The site on this target, a 5-formyltetrahydrofolate cyclo-ligase from Bacteroidales, poses a mixed chemical problem. A helix and a neighboring strand present greasy isoleucine and methionine side chains, while the strand and its flanking loops offer backbone hydrogen bonding groups and end at an acidic C-terminus. A binder has to cover the first without leaving the second short of partners.

The binder here is a nanobody, numbered sequentially along its chain rather than by an antibody scheme. Every complex is a model, and every binding outcome is a prediction drawn from those models, not a measurement.

Target sequence: MNKSELRKKIRILKHSVSLEQKKTESNKVFSIIESIPQFCRATNVLLYHSLPDEVITHEFIQKWHLKKNIFLPYVDNDYLQVRKYISGELKTGKFGIEEPTGPEINNLSNIDLVIVPGMAFDMKGNRLGRGKGYYDKLLRKMRCYKIGVCYNFQLLENIPVEEHDFPMDMVISPMNIIMCHD

Starting nanobody: QVQLVESGGGSVQAGGSLRLSCAASGKISGFNFIGWFRQAPGKEREGVAALLLRIDFTYYADSVKGRFTVSLDNAKNTVYLQMNSLKPEDTALYYCAALPRTSRVINLGDGQDYWGQGTQVTVSA

At the start, the nanobody's CDR3 runs alongside the target's Met175 to Met179, pairing backbone to backbone. CDR2 lies across that strand and the helix around Ser35, and CDR1 reaches the target's Met179. Each round changes the running best, initially this design, and is compared with it.

## Round 1: N32H

Asn32 in CDR1 rests against the target's Met179. With histidine there, the modelled interface deteriorates sharply. His32 still touches Met179, but the binder's Arg104 loses its side-chain hydrogen bonds to the target backbone at Met123 and Met179. The larger ring may disturb the neighboring CDR3. Asn32 stays.

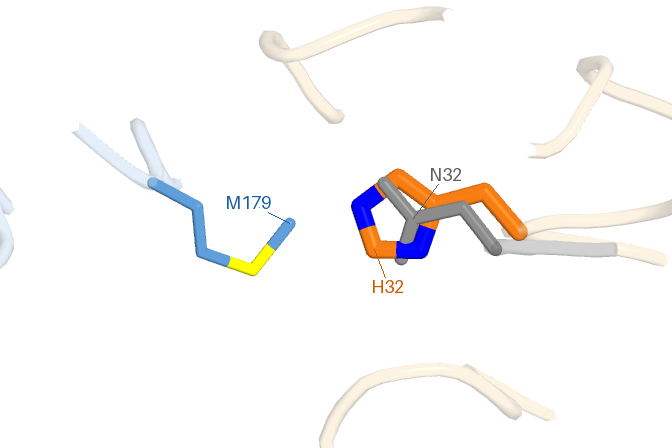
N32H beside the target's Met179, with the old side chain gray, the new one orange and the target blue. Throughout, dashed lines are the polar contacts of just the one model drawn; the text follows the consensus of the predictions, so the two can differ.

## Round 2: I55T

Ile55 in CDR2 sits among the target's Ile36, Met170, Ile177 and Met179. Threonine comes out behind in the prediction. It reaches only Met179, and the binder's Arg104 loses the same hydrogen bonds as in round 1. A shorter side chain carrying a hydroxyl probably fills this hydrophobic patch poorly, and Ile55 is kept.

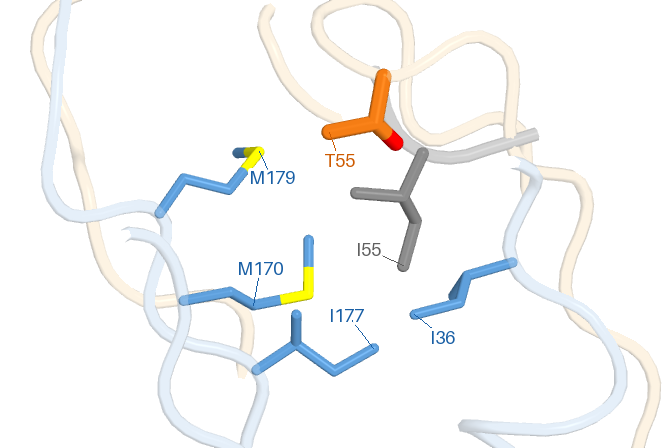
I55T with the target's Ile36, Met170, Ile177 and Met179.

## Round 3: G30S

Gly30 in CDR1 has no persistent contact with the target. Predicted binding is stronger with serine, and G30S joins the running best. Ser30 makes no lasting contact either, so the interface does not explain the gain. Replacing a flexible glycine may steady the loop.

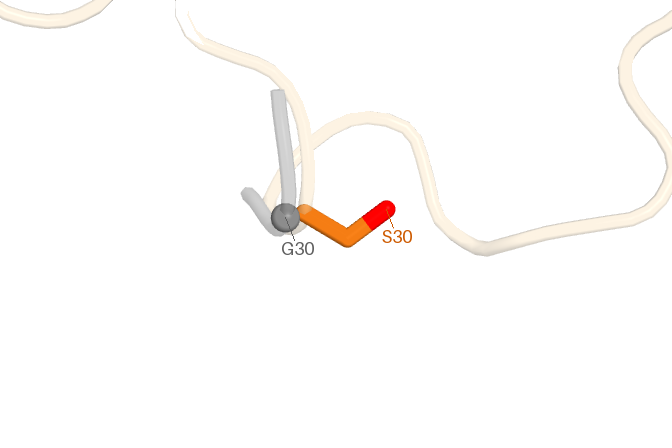
G30S, with no target residue near enough to draw.

## Round 4: R104Q

Arg104 in CDR3 lies against the target's Met179 and hydrogen bonds to its backbone through both main chain and side chain. Glutamine is predicted to destabilize the complex severely. Only the main-chain bond survives. Being shorter and neutral, glutamine probably cannot match arginine's reach or its attraction to the acidic end of the target. Arg104 remains.

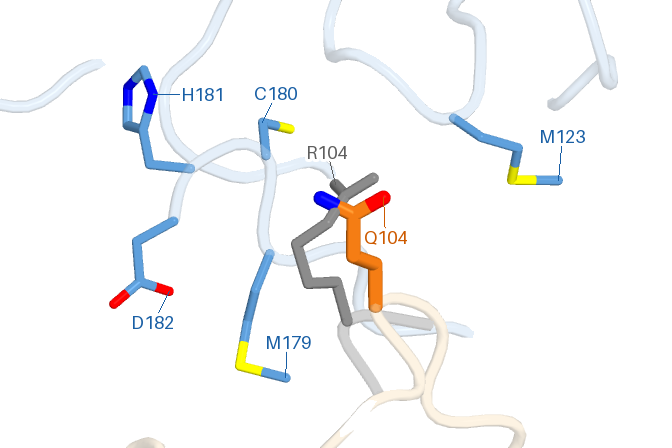
R104Q with the target's Met123, Met179, Cys180, His181 and Asp182.

## Round 5: F57A

Phe57 in CDR2 leans on the target's Ile32, Ser35 and Ile36. The modelled interface improves with alanine, and F57A is carried forward.

Ala57 gives up Ile32 but keeps Ser35 and Ile36, and the backbone of the binder's Thr58 now hydrogen bonds to Ser35. In CDR3, Arg104 gains a bond to the target's Cys180 backbone, and Val105 trades the target's Met123 for Asn176. The binder's Arg54 loses its bond to the His181 backbone. Removing the ring seems to let CDR2 settle closer to the helix.

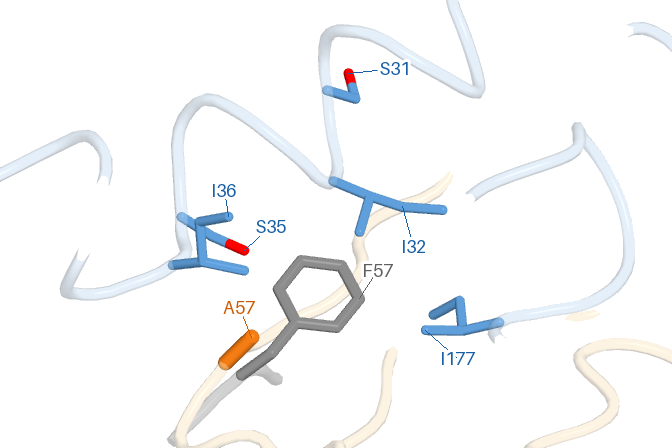
F57A with the target's Ser31, Ile32, Ser35, Ile36 and Ile177.

## Round 6: I28V

Ile28 in CDR1 makes no regular contact with the target. Valine leaves predicted binding essentially unchanged. It too stays clear of the target, so the missing carbon probably has little to do there. The running best keeps Ile28.

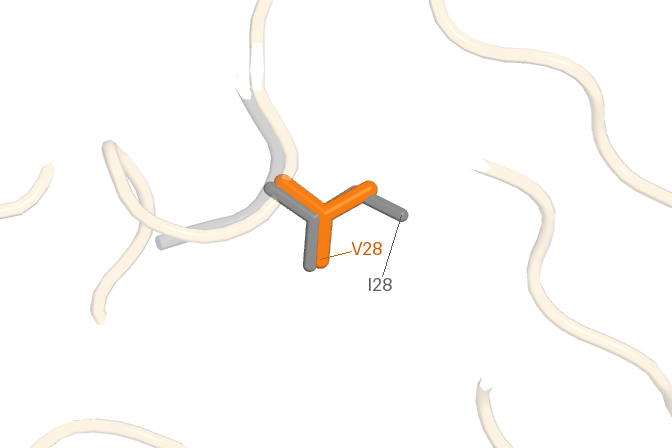
I28V, with no target residue within drawing range.

## Round 7: R54W

Arg54 in CDR2 lies against the target's Met179. Tryptophan comes out far behind in the prediction and is dropped. It still touches Met179, so the contacts do not account for the loss. A broad, rigid ring may fit badly where a flexible chain can adapt.

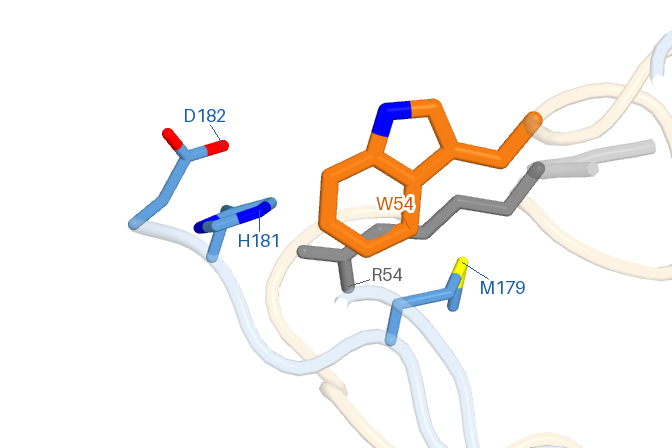
R54W near the target's Met179, His181 and Asp182.

## Round 8: D56Y

Asp56 in CDR2 touches the target's Pro37. Tyrosine is expected neither to help nor to hurt. It meets the same proline and finds no new partner, which suggests a peripheral position where charge and size matter little. Asp56 stays.

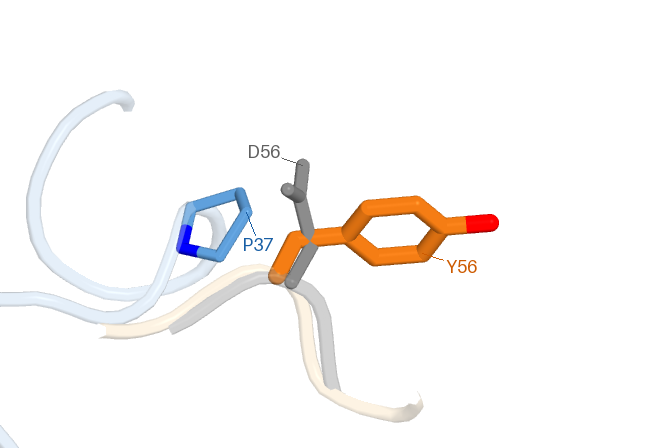
D56Y beside the target's Pro37.

## Round 9: I106Q

Ile106 in CDR3 pairs its backbone with the target's Ile177 and rests its side chain on Met179. Predicted binding is much weaker with glutamine. The model cannot place this binder reliably, so there are no new contacts to interpret. A polar amide is plausibly a poor match for this greasy stretch of strand. Ile106 is retained.

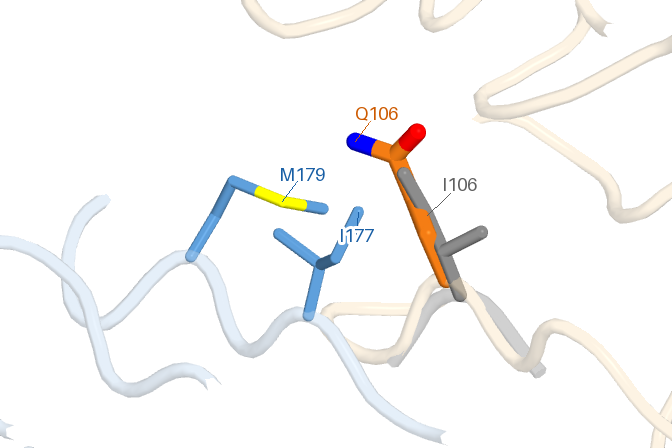
I106Q with the target's Ile177 and Met179.

## Round 10: L99R

Leu99, at the base of CDR3, has no lasting contact with the target. Arginine is predicted to stabilize the complex, and L99R enters the running best. Arg99 forms no persistent contact either, leaving the gain unexplained. It might support the loop's shape, or add positive charge that suits the target's acidic tail from a distance.

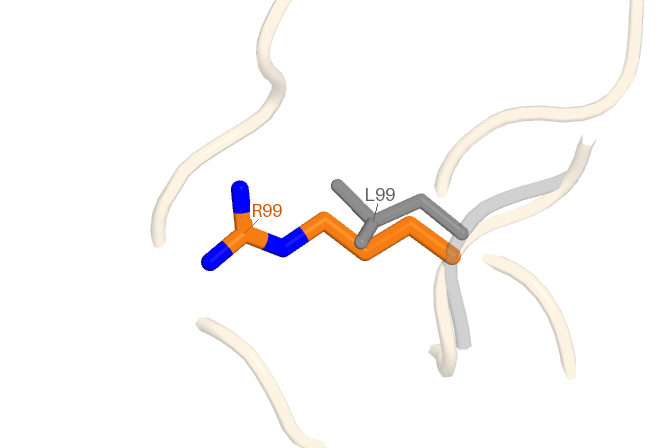
L99R, with no target residue close enough to show.

## Round 11: R54Q

In the running best, Arg54 touches the target's Met179 and now also forms a salt bridge with Asp182. Glutamine comes out about level in the prediction and is not adopted. It keeps Met179 and loses the salt bridge, which therefore seems to add little. Together with round 7, this suggests that a slim, flexible side chain matters more here than charge.

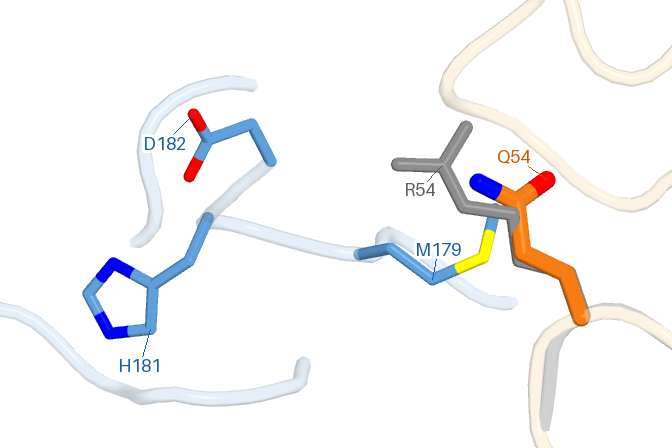
R54Q near the target's Met179, His181 and Asp182.

## Round 12: L108Q

Leu108 in CDR3 contacts the target's Ile32 and Met175 and pairs with the Met175 backbone. With glutamine, the modelled interface deteriorates badly. The binder shifts its pose, and Gln108 hydrogen bonds to the target's Asn176 in place of all those contacts. That polar bond apparently cannot repay the lost hydrophobic contact and backbone pairing. Leu108 stays.

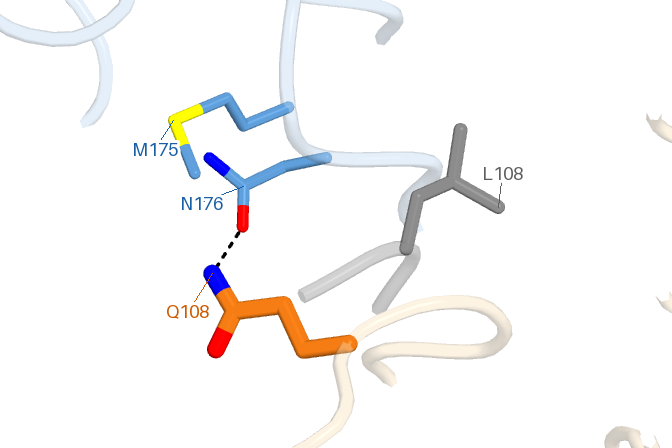
L108Q with the target's Met175 and Asn176, the old binder overlaid on the new pose.

## Round 13: L108W

The same Leu108, set against the target's Ile32 and Met175, becomes tryptophan. This is expected to hurt, though less than glutamine, and is set aside.

Trp108 keeps both kinds of contact with Met175 but loses Ile32, which the binder's Tyr59 now touches. The binder's Asn107 gains a bond to the Met175 backbone, while Val105 leaves the target's Asn176. Hydrophobic character seems to preserve the pairing, but the large ring probably fits less well than leucine.

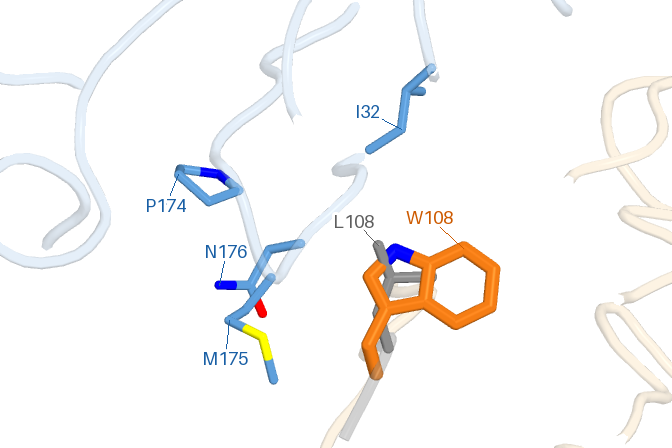
L108W with the target's Ile32, Pro174, Met175 and Asn176.

## Round 14: I106P

Ile106 still pairs with the target's Ile177 backbone, and its side chain now lies against that residue too. Proline is predicted to destabilize the complex greatly and is discarded. No dependable binding arrangement emerges. Proline lacks a backbone NH and fits poorly within paired strands, so it probably breaks the pairing.

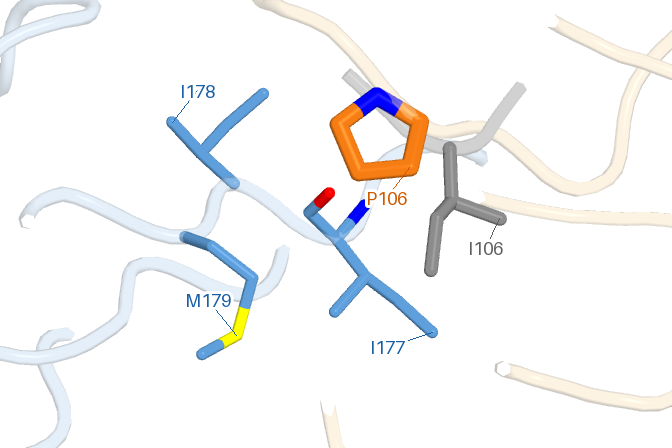
I106P with the target's Ile177, Ile178 and Met179.

## Round 15: I106L

Ile106, with its backbone and side-chain contacts to the target's Ile177, is replaced by its isomer leucine. Predicted binding is weaker, though the loss is smaller than with glutamine or proline. Leu106 keeps both contacts and adds the target's Met179, so no lost contact explains the result. Isoleucine branches at the beta carbon, which favors an extended backbone and may hold CDR3 in shape. Ile106 remains.

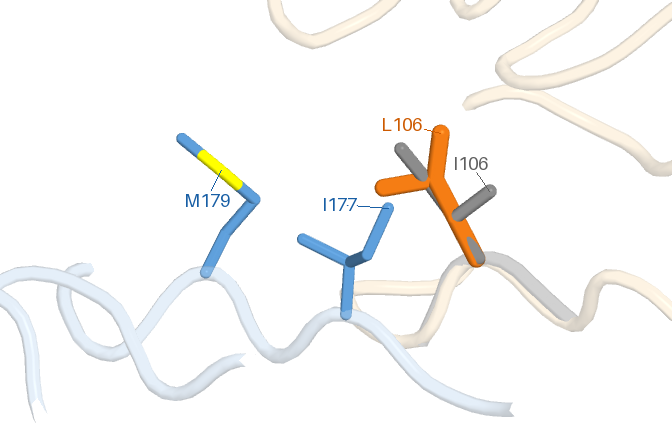
I106L with the target's Ile177 and Met179.

## Round 16: N32Y

Asn32 no longer makes persistent contact with the target in the running best. Tyrosine comes out far behind in the prediction. It only grazes the target's Met179, while the binder's Arg104 gains contact with Met179 and Ile106 loses its side-chain contact with the target's Ile177. As with histidine, a ring here appears to unsettle CDR3. Asn32 is kept.

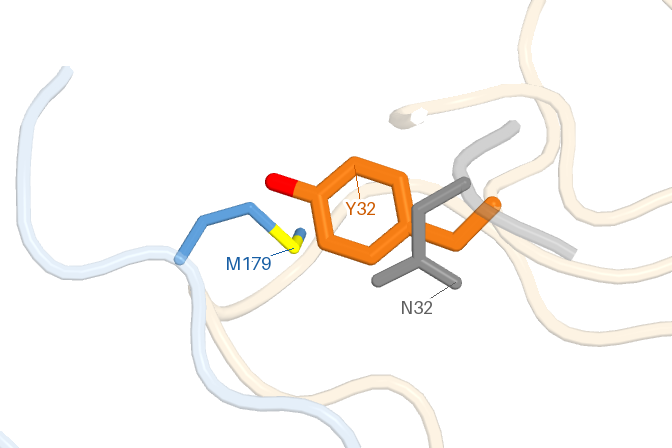
N32Y beside the target's Met179.

## Round 17: T58P

Thr58 in CDR2 hydrogen bonds through its backbone to the target's Ser35. With proline, the modelled interface holds about steady. The bond persists, presumably through the carbonyl oxygen, which proline retains. The running best keeps Thr58.

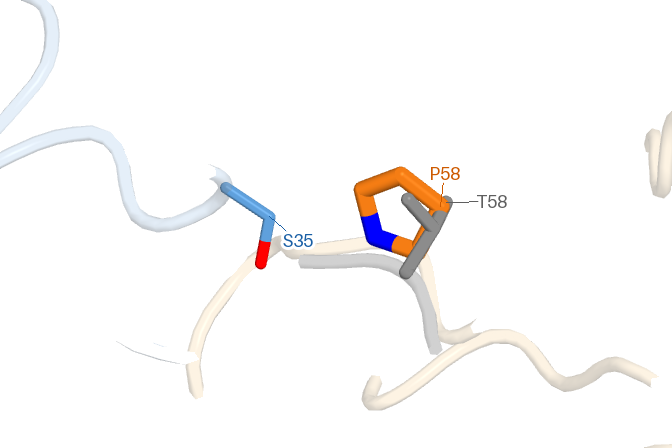
T58P beside the target's Ser35.

## The best design

The best design carries G30S/F57A/L99R and comes out far ahead of the start in the prediction, with a confidently modelled interface. Of these mutations, only F57A touches the target directly.

Final nanobody: QVQLVESGGGSVQAGGSLRLSCAASGKISSFNFIGWFRQAPGKEREGVAALLLRIDATYYADSVKGRFTVSLDNAKNTVYLQMNSLKPEDTALYYCAARPRTSRVINLGDGQDYWGQGTQVTVSA

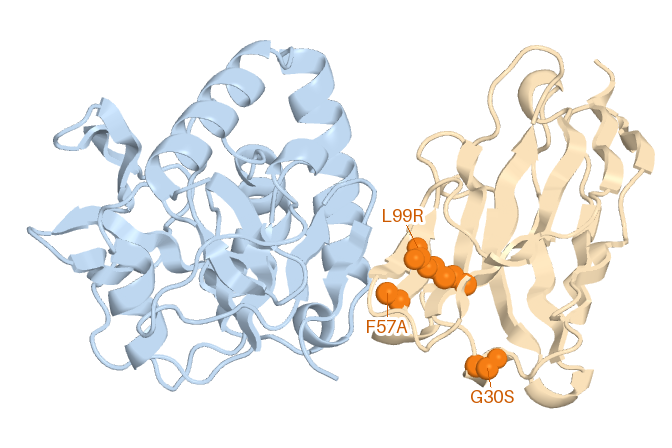
The final complex, with the target pale blue, the binder pale orange and the side chains that differ from the start as orange spheres.

## What this target wants

The predictions favor a CDR3 that pairs backbone to backbone with the target's Met175, Ile177 and Met179, through binder positions 108, 106 and 104 respectively. Position 104 does best with arginine, which in the final model reaches the target's Met123 backbone and forms a salt bridge with Asp182. Position 106 prefers a beta-branched hydrophobic residue, isoleucine, and position 108 a medium-sized one, leucine. Between them, the untested Val105 and Asn107 contact the target's Asn176, with Val105 also touching Ile178.

In CDR2, the models favor isoleucine at 55 to fill the patch formed by the target's Ile36, Met170, Ile177 and Met179, and a small residue at 57 against the helix. Position 54 accepts arginine or glutamine, while 56 and 58 tolerate the substitutions tried. Away from direct contact, serine at 30 and arginine at 99 are expected to help, for uncertain reasons.

The predictions argue against bulky rings at binder positions 32, 54, 57 and 108, polar side chains at 55, 106 and 108, glutamine at 104, and proline or even leucine at 106. Across these models, a close fit and intact strand pairing appear to count for more than added bulk.